A nanobody against a histidine triad nucleotide-binding protein, change by change

The starting design is a 125-residue nanobody (VHH) modelled with its three CDR loops against a histidine triad nucleotide-binding protein from a Chloroflexota bacterium. It sits across a helix and a strand of the target. Residues are numbered sequentially along each chain, without an antibody numbering scheme.

Target sequence: MFSYDEENIFAKIINGEIPADTVYEDDDFICFRDIAPQAPVHLLIIPKHHKVPSIAAIEKDDAQWIGQMMVRASAVAKEQGLNETGYRLVFNCGSGGGQTVFHLHLHIIGGEQLSGSMV

Starting design: DVQLVESGGGLVQPGGSLRLSCAASGRTDNIFTMGWFRQAPGKAREFVVAINIFDITRDAVSLEGRFTISRDNAKNTVYLQINSLRPEDTAVYYCASSLRLTLKGASSEDDYNYWGQGTLVTVSS

Co-folded model of the target and the binder:
């Protein structure tokens, strides 16, 4: 079971307590550059008004805003030029999946040829 | 490499309504935001309203909601509906397009990459 930590670093970015290199923001989502990028373009998109710790915690009533998050991610990837070479969208779930911040976030990774291996 | 063509301007009576159109052509697949600006005689060009591909809008607070933007994605066209027209709305109305998704800078002319030639709206006094 994943619990939401109100003091996580992504919550602090939303509140303006920690600066981020923001590439897109609206009332519902913020997208910013990962501070430790794994590719030439490595972005994180997060919901601003849903305190969901991991993809494992989503429920049926989250379907609409999750869909809107995917639409945002697709448009941001296009804006960043990632359609030319392709990109990967990744949710990490739990420590075994490499998740270290328990505020739902979607990685957008690209800007180069990515490995064909998932792991 | 984007061409923007405004249409629908003309002479209208106070209290009337008018719908302006802006058709985009050329390399339109990277247009993320469209906006309207206007320039009254002897005044600086000012922001009216903008819309992005998510249909999120931002308008100038001073215009009190009388100006509504909408878009038709299939036609690469945005519209400006102007209601309750006043003589002070007389201006050349310009369409502009931006390569940016965010509306945070949409009121600044510097955020826009391409501009139309403008269409004149005259409200009789």
């Amino acid at each position: 079971m994943f619990s939401y930590d109100e003091e996580n670093i992504f919550a602090k970015i939303i509140n303006g307590e920690i600066p981020a290199d923001t590439v897109y923001e609206d009332d519902d989502f913020i997208c910013f550059r990962d501070i430790a990028p794994q590719a030439p373009v490595h972005l994180l998109i997060i919901p601003k008004h849903h305190k969901v710790p991991s993809i494992a915690a989503i429920e049926k009533d989250d379907a609409q805003w999750i869909g809107q998050m995917m639409v945002r991610a697709s448009a941001v990837a296009k804006e960043q030029g990632l359609n030319e070479t392709g990109y990967r969208l990744v949710f990490n779930c739990g420590s075994g999946g490499g998740q270290t911040v328990f505020h739902l976030h979607l990685h957008i990774i690209g800007g180069e040829q990515l490995s064909g291996s998932m792991v | 490499d984007v061409q923007l063509v405004e249409s629908g301007g003309g002479l209208v009576q106070p209290g009337g309504s008018l719908r302006l159109s802006c058709a985009a052509s050329g390399r339109t697949d990277n247009i993320f935001t469209m906006g309207w600006f206007r320039q009254a005689p002897g005044k600086a060009r000012e922001f009216v309203v903008a819309i992005n591909i998510f249909d999120i809008t931002r308008d100038a607070v001073s215009l009190e909601g009388r100006f509504t933007i909408s878009r038709d994605n299939a036609k690469n066209t945005v519209y400006l509906q102007i209601n309750s027209l006043r003589p002070e709305d007389t201006a050349v109305y310009y369409c502009a397009s931006s390569l940016r998704l965010t509306l945070k800078g949409a009121s600044s002319e510097d955020d826009y990459n391409y501009w139309g030639q403008g269409t004149l709206v005259t409200v009789s006094s």

On the target, the helical part of the site includes V71, R72, A75, V76, K78 and E79, while the strand carries Y24 and E25, followed by D26 in a loop. In the binder's CDR1, D29 makes a backbone hydrogen bond with target K78, and F32 rests against target K78 and E79. In CDR2, F54 lies against target Y24, V71, R72 and A75, and I56 meets target D26. In CDR3, L101 contacts target Y24, A75 and V76 and makes a backbone hydrogen bond with target E79, while K104 lies along target E25 and forms a salt bridge with it.

All structures and outcomes here are computed, and none has been confirmed by experiment. Each mutant is built from and compared with the working design, meaning the best one so far. Changes always refer to binder residues.

If F54E, I56Q and K104Y are made together, binding to the target is likely to be far poorer. The mutant has no reliable modelled position, so only its old contacts can guide us. It gives up the ring between the target's helix and Y24, the aliphatic contact with target D26, and the positive charge paired with target E25. Any of these could matter, and this mutant cannot separate them. The starting design remains the working design.

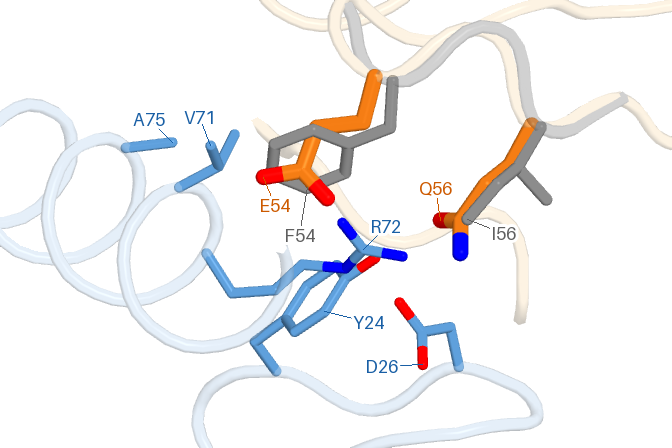
F54E and I56Q, with the mutant laid onto the earlier pose, near target Y24, D26, V71, R72 and A75; in close-ups, old side chains are gray, new ones orange and target residues blue. Only one of the repeated predictions is pictured each time, with dashes for its possible hydrogen bonds; a bond that most other predictions lack is treated as absent in the text.

With F54E alone, predicted affinity falls far below that of the working design, and again the binder cannot be placed with confidence. This change is therefore enough by itself to cause a large loss. Phenylalanine covers a largely nonpolar patch formed by target Y24, V71 and A75, together with R72. Glutamate offers less nonpolar surface and is costly to remove from water, and the nearby arginine apparently does not compensate. The change is dropped.

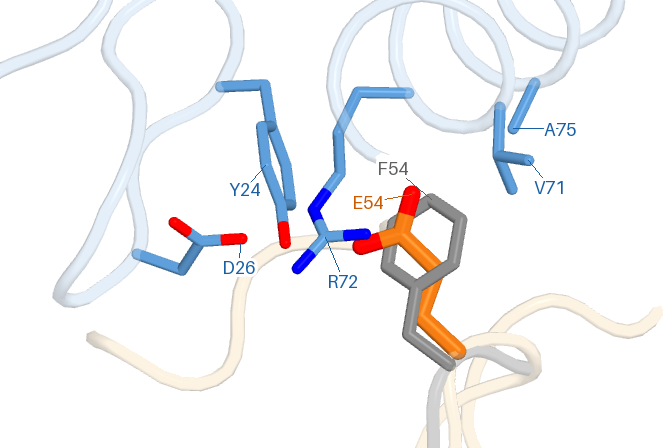
F54E, laid onto the earlier pose, near target Y24, V71, R72 and A75.

The next mutant carries K104S and is predicted to underperform the working design, with no dependable pose. Lysine reaches target E25 with a long chain and a positive tip. Serine is short and neutral, so losing both the reach and the salt bridge is a plausible explanation. K104 stays.

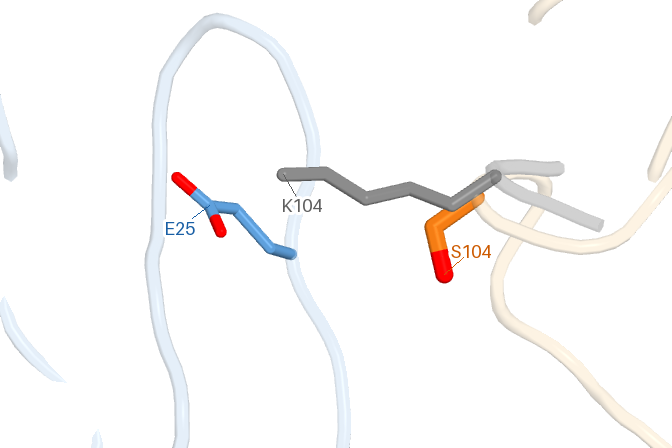
K104S beside target E25.

If F54W, R100T and L101V are combined, binding is expected to be much weaker. The old R100 only grazes target E79, but binder F54 and L101 both lie against target Y24 and A75. Tryptophan enlarges one of these side chains while valine shortens the other, which may spoil the fit even though both remain hydrophobic. With no trustworthy pose and no change tested alone, the cause stays open. None is kept.

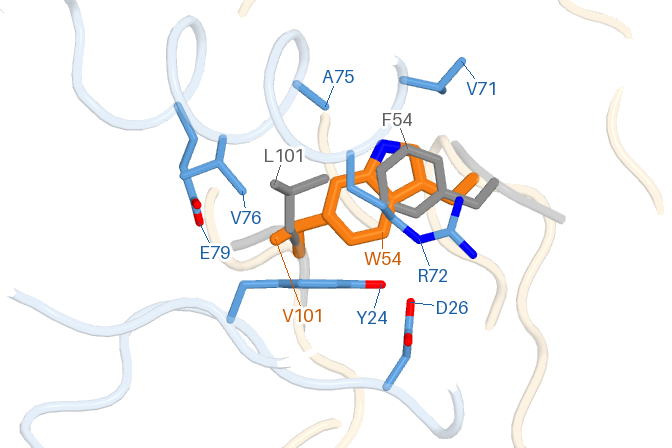
F54W and L101V, laid onto the earlier pose, near target Y24, V71, R72, A75, V76 and E79.

With T102D, predicted affinity improves over the working design. Threonine in this CDR3 position makes only glancing contact with target Y24 and E25. Aspartate settles against Y24 and forms a hydrogen bond to the backbone of E25. An acid next to a glutamate may look unpromising, but a carboxylate is a good acceptor for a backbone NH, and strand backbones can leave such groups available. These new contacts probably explain the gain, and T102D enters the working design.

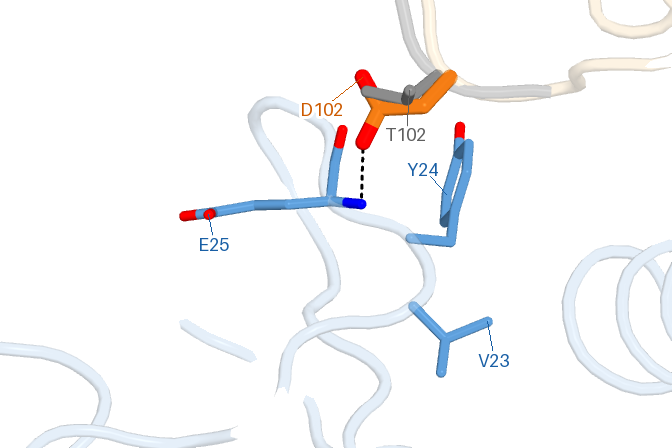
T102D beside target V23, Y24 and E25.

A mutant carrying F32H, I56V and L101V is predicted to bind far less well than the working design, and its placement is uncertain. Histidine puts a smaller, more polar ring where binder F32 meets target K78 and E79. The valines shorten the side chains that reach target D26 and the Y24, A75 and V76 patch. Reduced nonpolar contact is a reasonable guess, though no single change can be blamed. All are discarded.

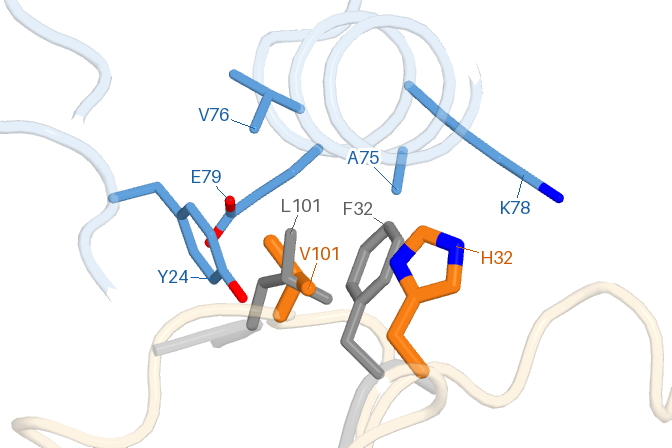
L101V and F32H near target Y24, A75, V76, K78 and E79.

If N30R is made, binding is likely to be comparable. Asparagine at this CDR1 position just brushes target K78, and arginine does the same. A large change in length and charge has little predicted effect, which suggests that the side chain lies at the fringe of the interface. The working design keeps N30.

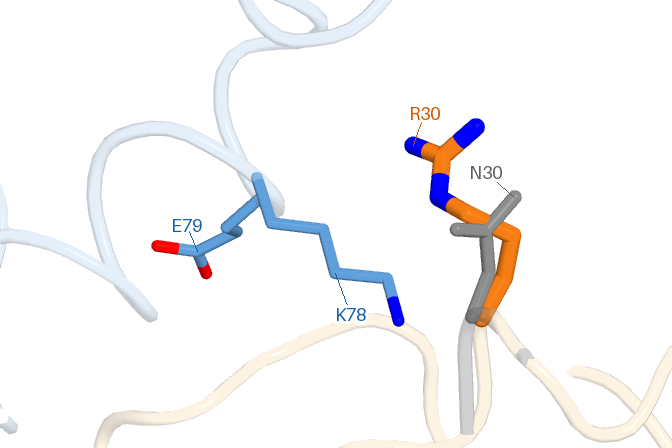
N30R near target K78 and E79.

With N52K, predicted affinity drops sharply, and no convincing pose emerges. The original asparagine in CDR2 has only a faint contact with target Y24, which does not explain so large a loss. A long, charged lysine might crowd the interface or disturb the loop that presents binder F54. A residue with little contact is evidently not always free to vary, and N52 stays.

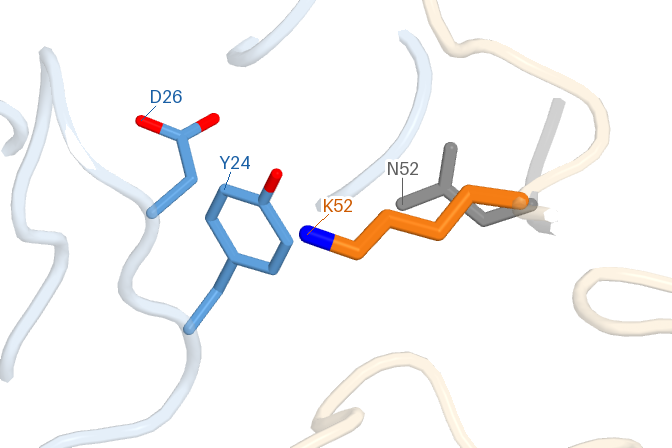
N52K, laid onto the earlier pose, near target Y24 and D26.

The mutant with L99I, R100N and D102T is predicted to fall well short of the working design. Binder positions 99 and 100 only skim target E79, before and after. The restored threonine at 102 contacts target Y24 but lacks the hydrogen bond to the backbone of target E25, which fits the earlier benefit of aspartate. This loss is larger than that gain, so the other changes may contribute too, although their contacts do not show how. The working design is unchanged.

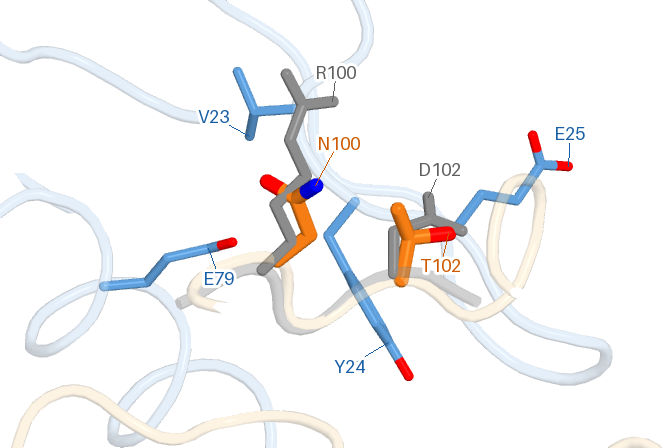
D102T and R100N near target V23, Y24, E25 and E79.

If L101W is made, binding is likely to be far poorer. Leucine fits among target Y24, A75 and V76 while the residue also makes a backbone hydrogen bond with target E79. The tryptophan mutant cannot be positioned reliably. Its rigid double ring is probably too large for this space, so extra hydrophobic surface brings no benefit. L101 is retained.

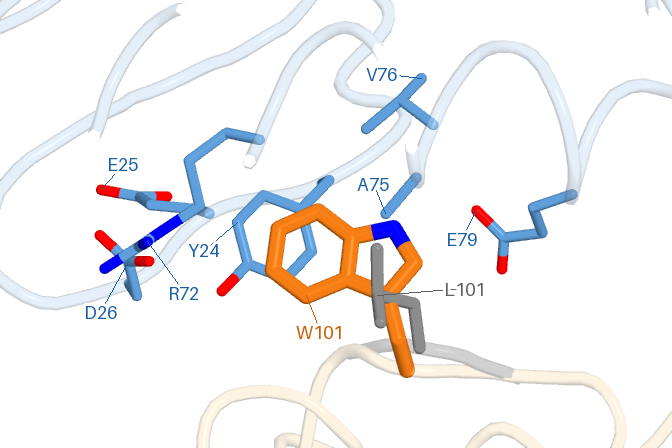
L101W, laid onto the earlier pose, near target Y24, E25, A75, V76 and E79.

With D29S, K104R and D111Y together, predicted affinity rises above that of the working design. Serine at 29 preserves the backbone hydrogen bond with target K78. In the working design, K104 holds target E25 through a salt bridge only; arginine keeps that bridge and also lies against E25, as its broad guanidinium group is well suited to do. Binder position 111, in CDR3, has no consistent target contact as either residue. Arginine offers the most visible explanation, but the gain belongs to the set, and all three changes are carried forward.

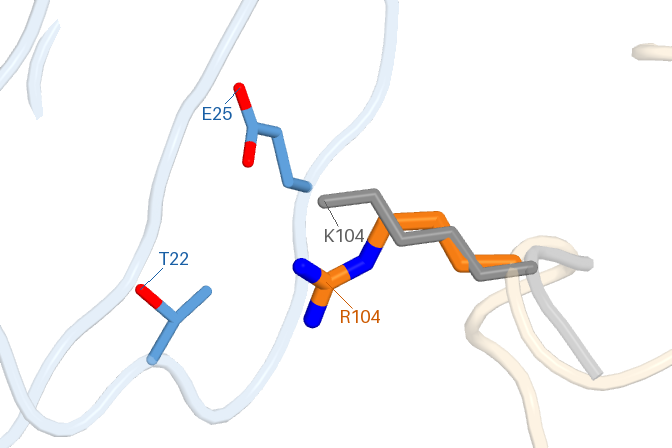
K104R beside target T22 and E25.

Next comes a mutant carrying F32I, which is predicted to bind much more weakly than the working design and has no well-defined pose. Target K78 and E79 are charged at their tips, but their carbon chains offer a surface against which a flat ring can rest. Isoleucine is hydrophobic too, yet it is smaller and branched, and probably cannot cover the same surface. F32 stays.

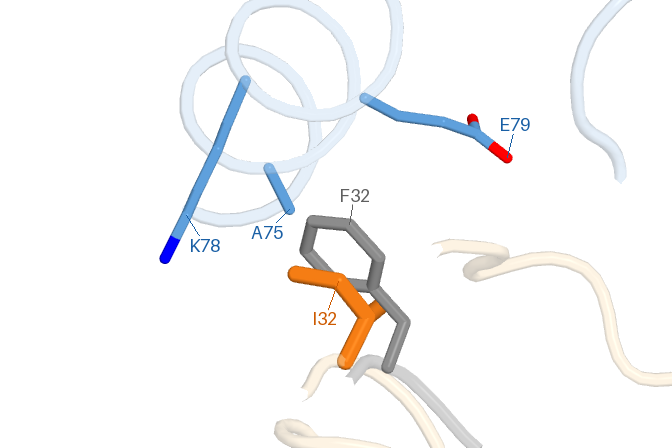
F32I near target A75, K78 and E79.

If S29I is made, binding is expected to be much poorer. Isoleucine no longer holds any consistent target contact, so the backbone hydrogen bond with target K78 disappears. Binder F32 also loses its contacts with target K78 and E79, while binder L101 gains contact with E79. Aspartate and serine both support the original arrangement, suggesting that a bulky, branched residue here shifts CDR1. Even a backbone interaction can depend on the side chain. S29 is kept.

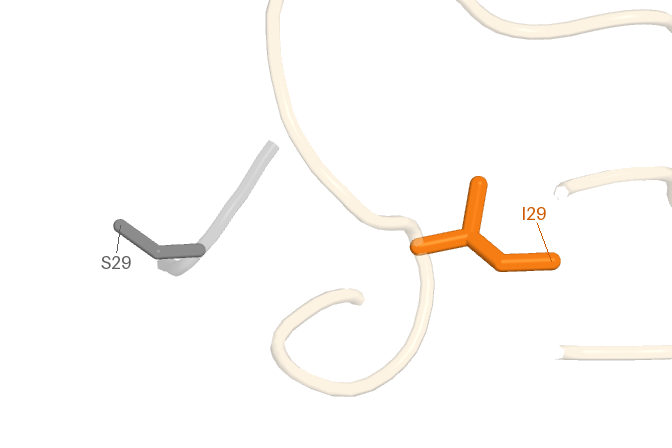
S29I, with the old binder laid onto the new pose and no target residue near enough to draw.

With T33I, predicted affinity improves over the working design. Neither threonine nor isoleucine at this CDR1 position contacts the target consistently, so the contacts do not explain the gain. Isoleucine might help support the loop next to binder F32, but that is conjecture. T33I joins the working design.

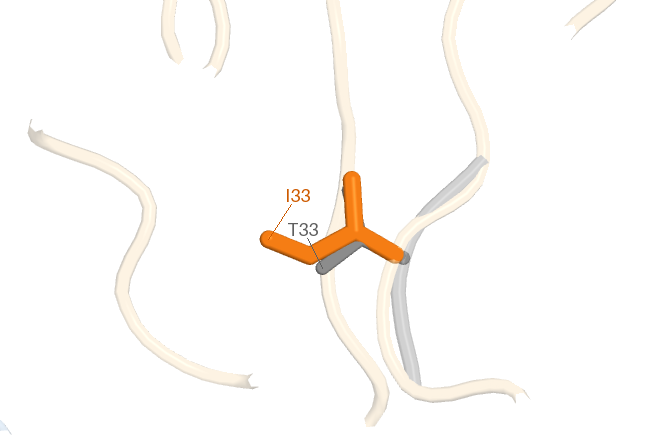
T33I, with no target residue near enough to draw.

A mutant carrying F54S, L99F and L101Y is predicted to underperform the working design by a wide margin, with no credible placement. Serine removes the ring that covers target Y24, V71, R72 and A75. Tyrosine adds bulk where binder L101 fits, and phenylalanine enlarges a residue that has only marginal contact with target E79. The result agrees with the earlier losses at binder positions 54 and 101 without isolating any change. None is adopted.

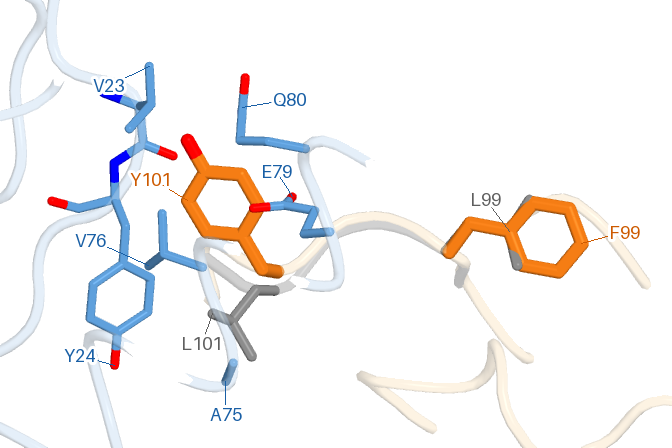
L101Y and L99F, laid onto the earlier pose, near target Y24, A75, V76 and E79.

If F54G is made, binding is likely to be far weaker. Glycine retains only a light touch on target V71 and A75, and the interface rearranges. Binder I53 now meets target A75, binder I56 moves from target D26 to R72, and binder L101 gains contact with target E79, while binder S29 loses its backbone hydrogen bond with target K78. These new contacts apparently cannot replace the ring. Since glycine adds no charge, losing the ring may account for much of the effect of F54E too. F54 stays.

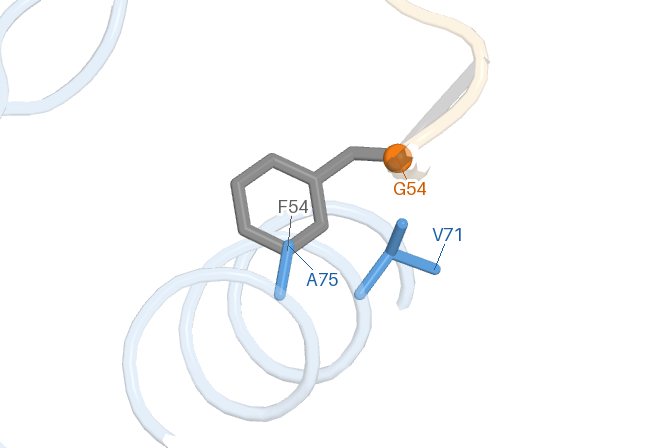
F54G near target V71 and A75, with the old binder laid onto the new pose.

The best design overall carries D29S, T33I, T102D, K104R and D111Y. It is predicted to bind far better than the starting design, and its interface is modelled with confidence.

Final design: DVQLVESGGGLVQPGGSLRLSCAASGRTSNIFIMGWFRQAPGKAREFVVAINIFDITRDAVSLEGRFTISRDNAKNTVYLQINSLRPEDTAVYYCASSLRLDLRGASSEDYYNYWGQGTLVTVSS

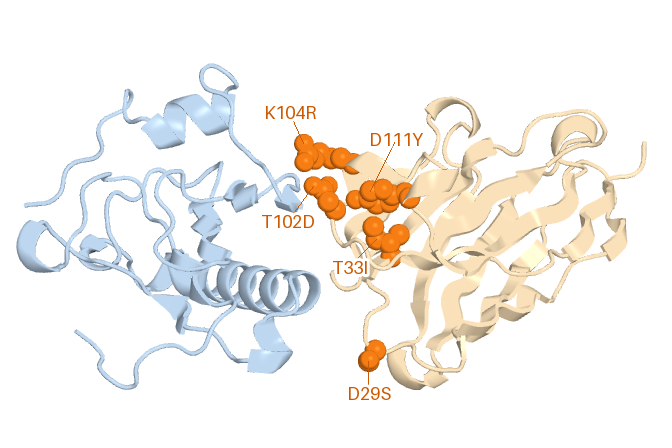
The whole final complex, with the target pale blue, the binder pale orange and the side chains that differ from the start as orange spheres.

For this target, the predictions favor a closely fitted hydrophobic center. Binder F54 supplies a ring against target Y24, V71, R72 and A75, and binder L101 a medium-sized aliphatic chain against target Y24, A75 and V76. Along the helix, they favor a ring at binder position 32 against target K78 and E79, and a small polar residue at 29 that permits the backbone hydrogen bond with K78. Along the strand, they favor aspartate at binder position 102 to bond with the backbone of target E25, and a long, positive side chain at 104 to pair with its carboxylate. Binder I56 meets target D26 but is never changed alone, so its needs are less certain. Isoleucine at binder position 33 is favored without direct contact, while position 30 tolerates arginine.

The predictions argue against making binder position 54 acidic or stripping its ring, putting tryptophan at 101, placing isoleucine at 29 or 32, introducing lysine at 52, or trading the charge at 104 for serine.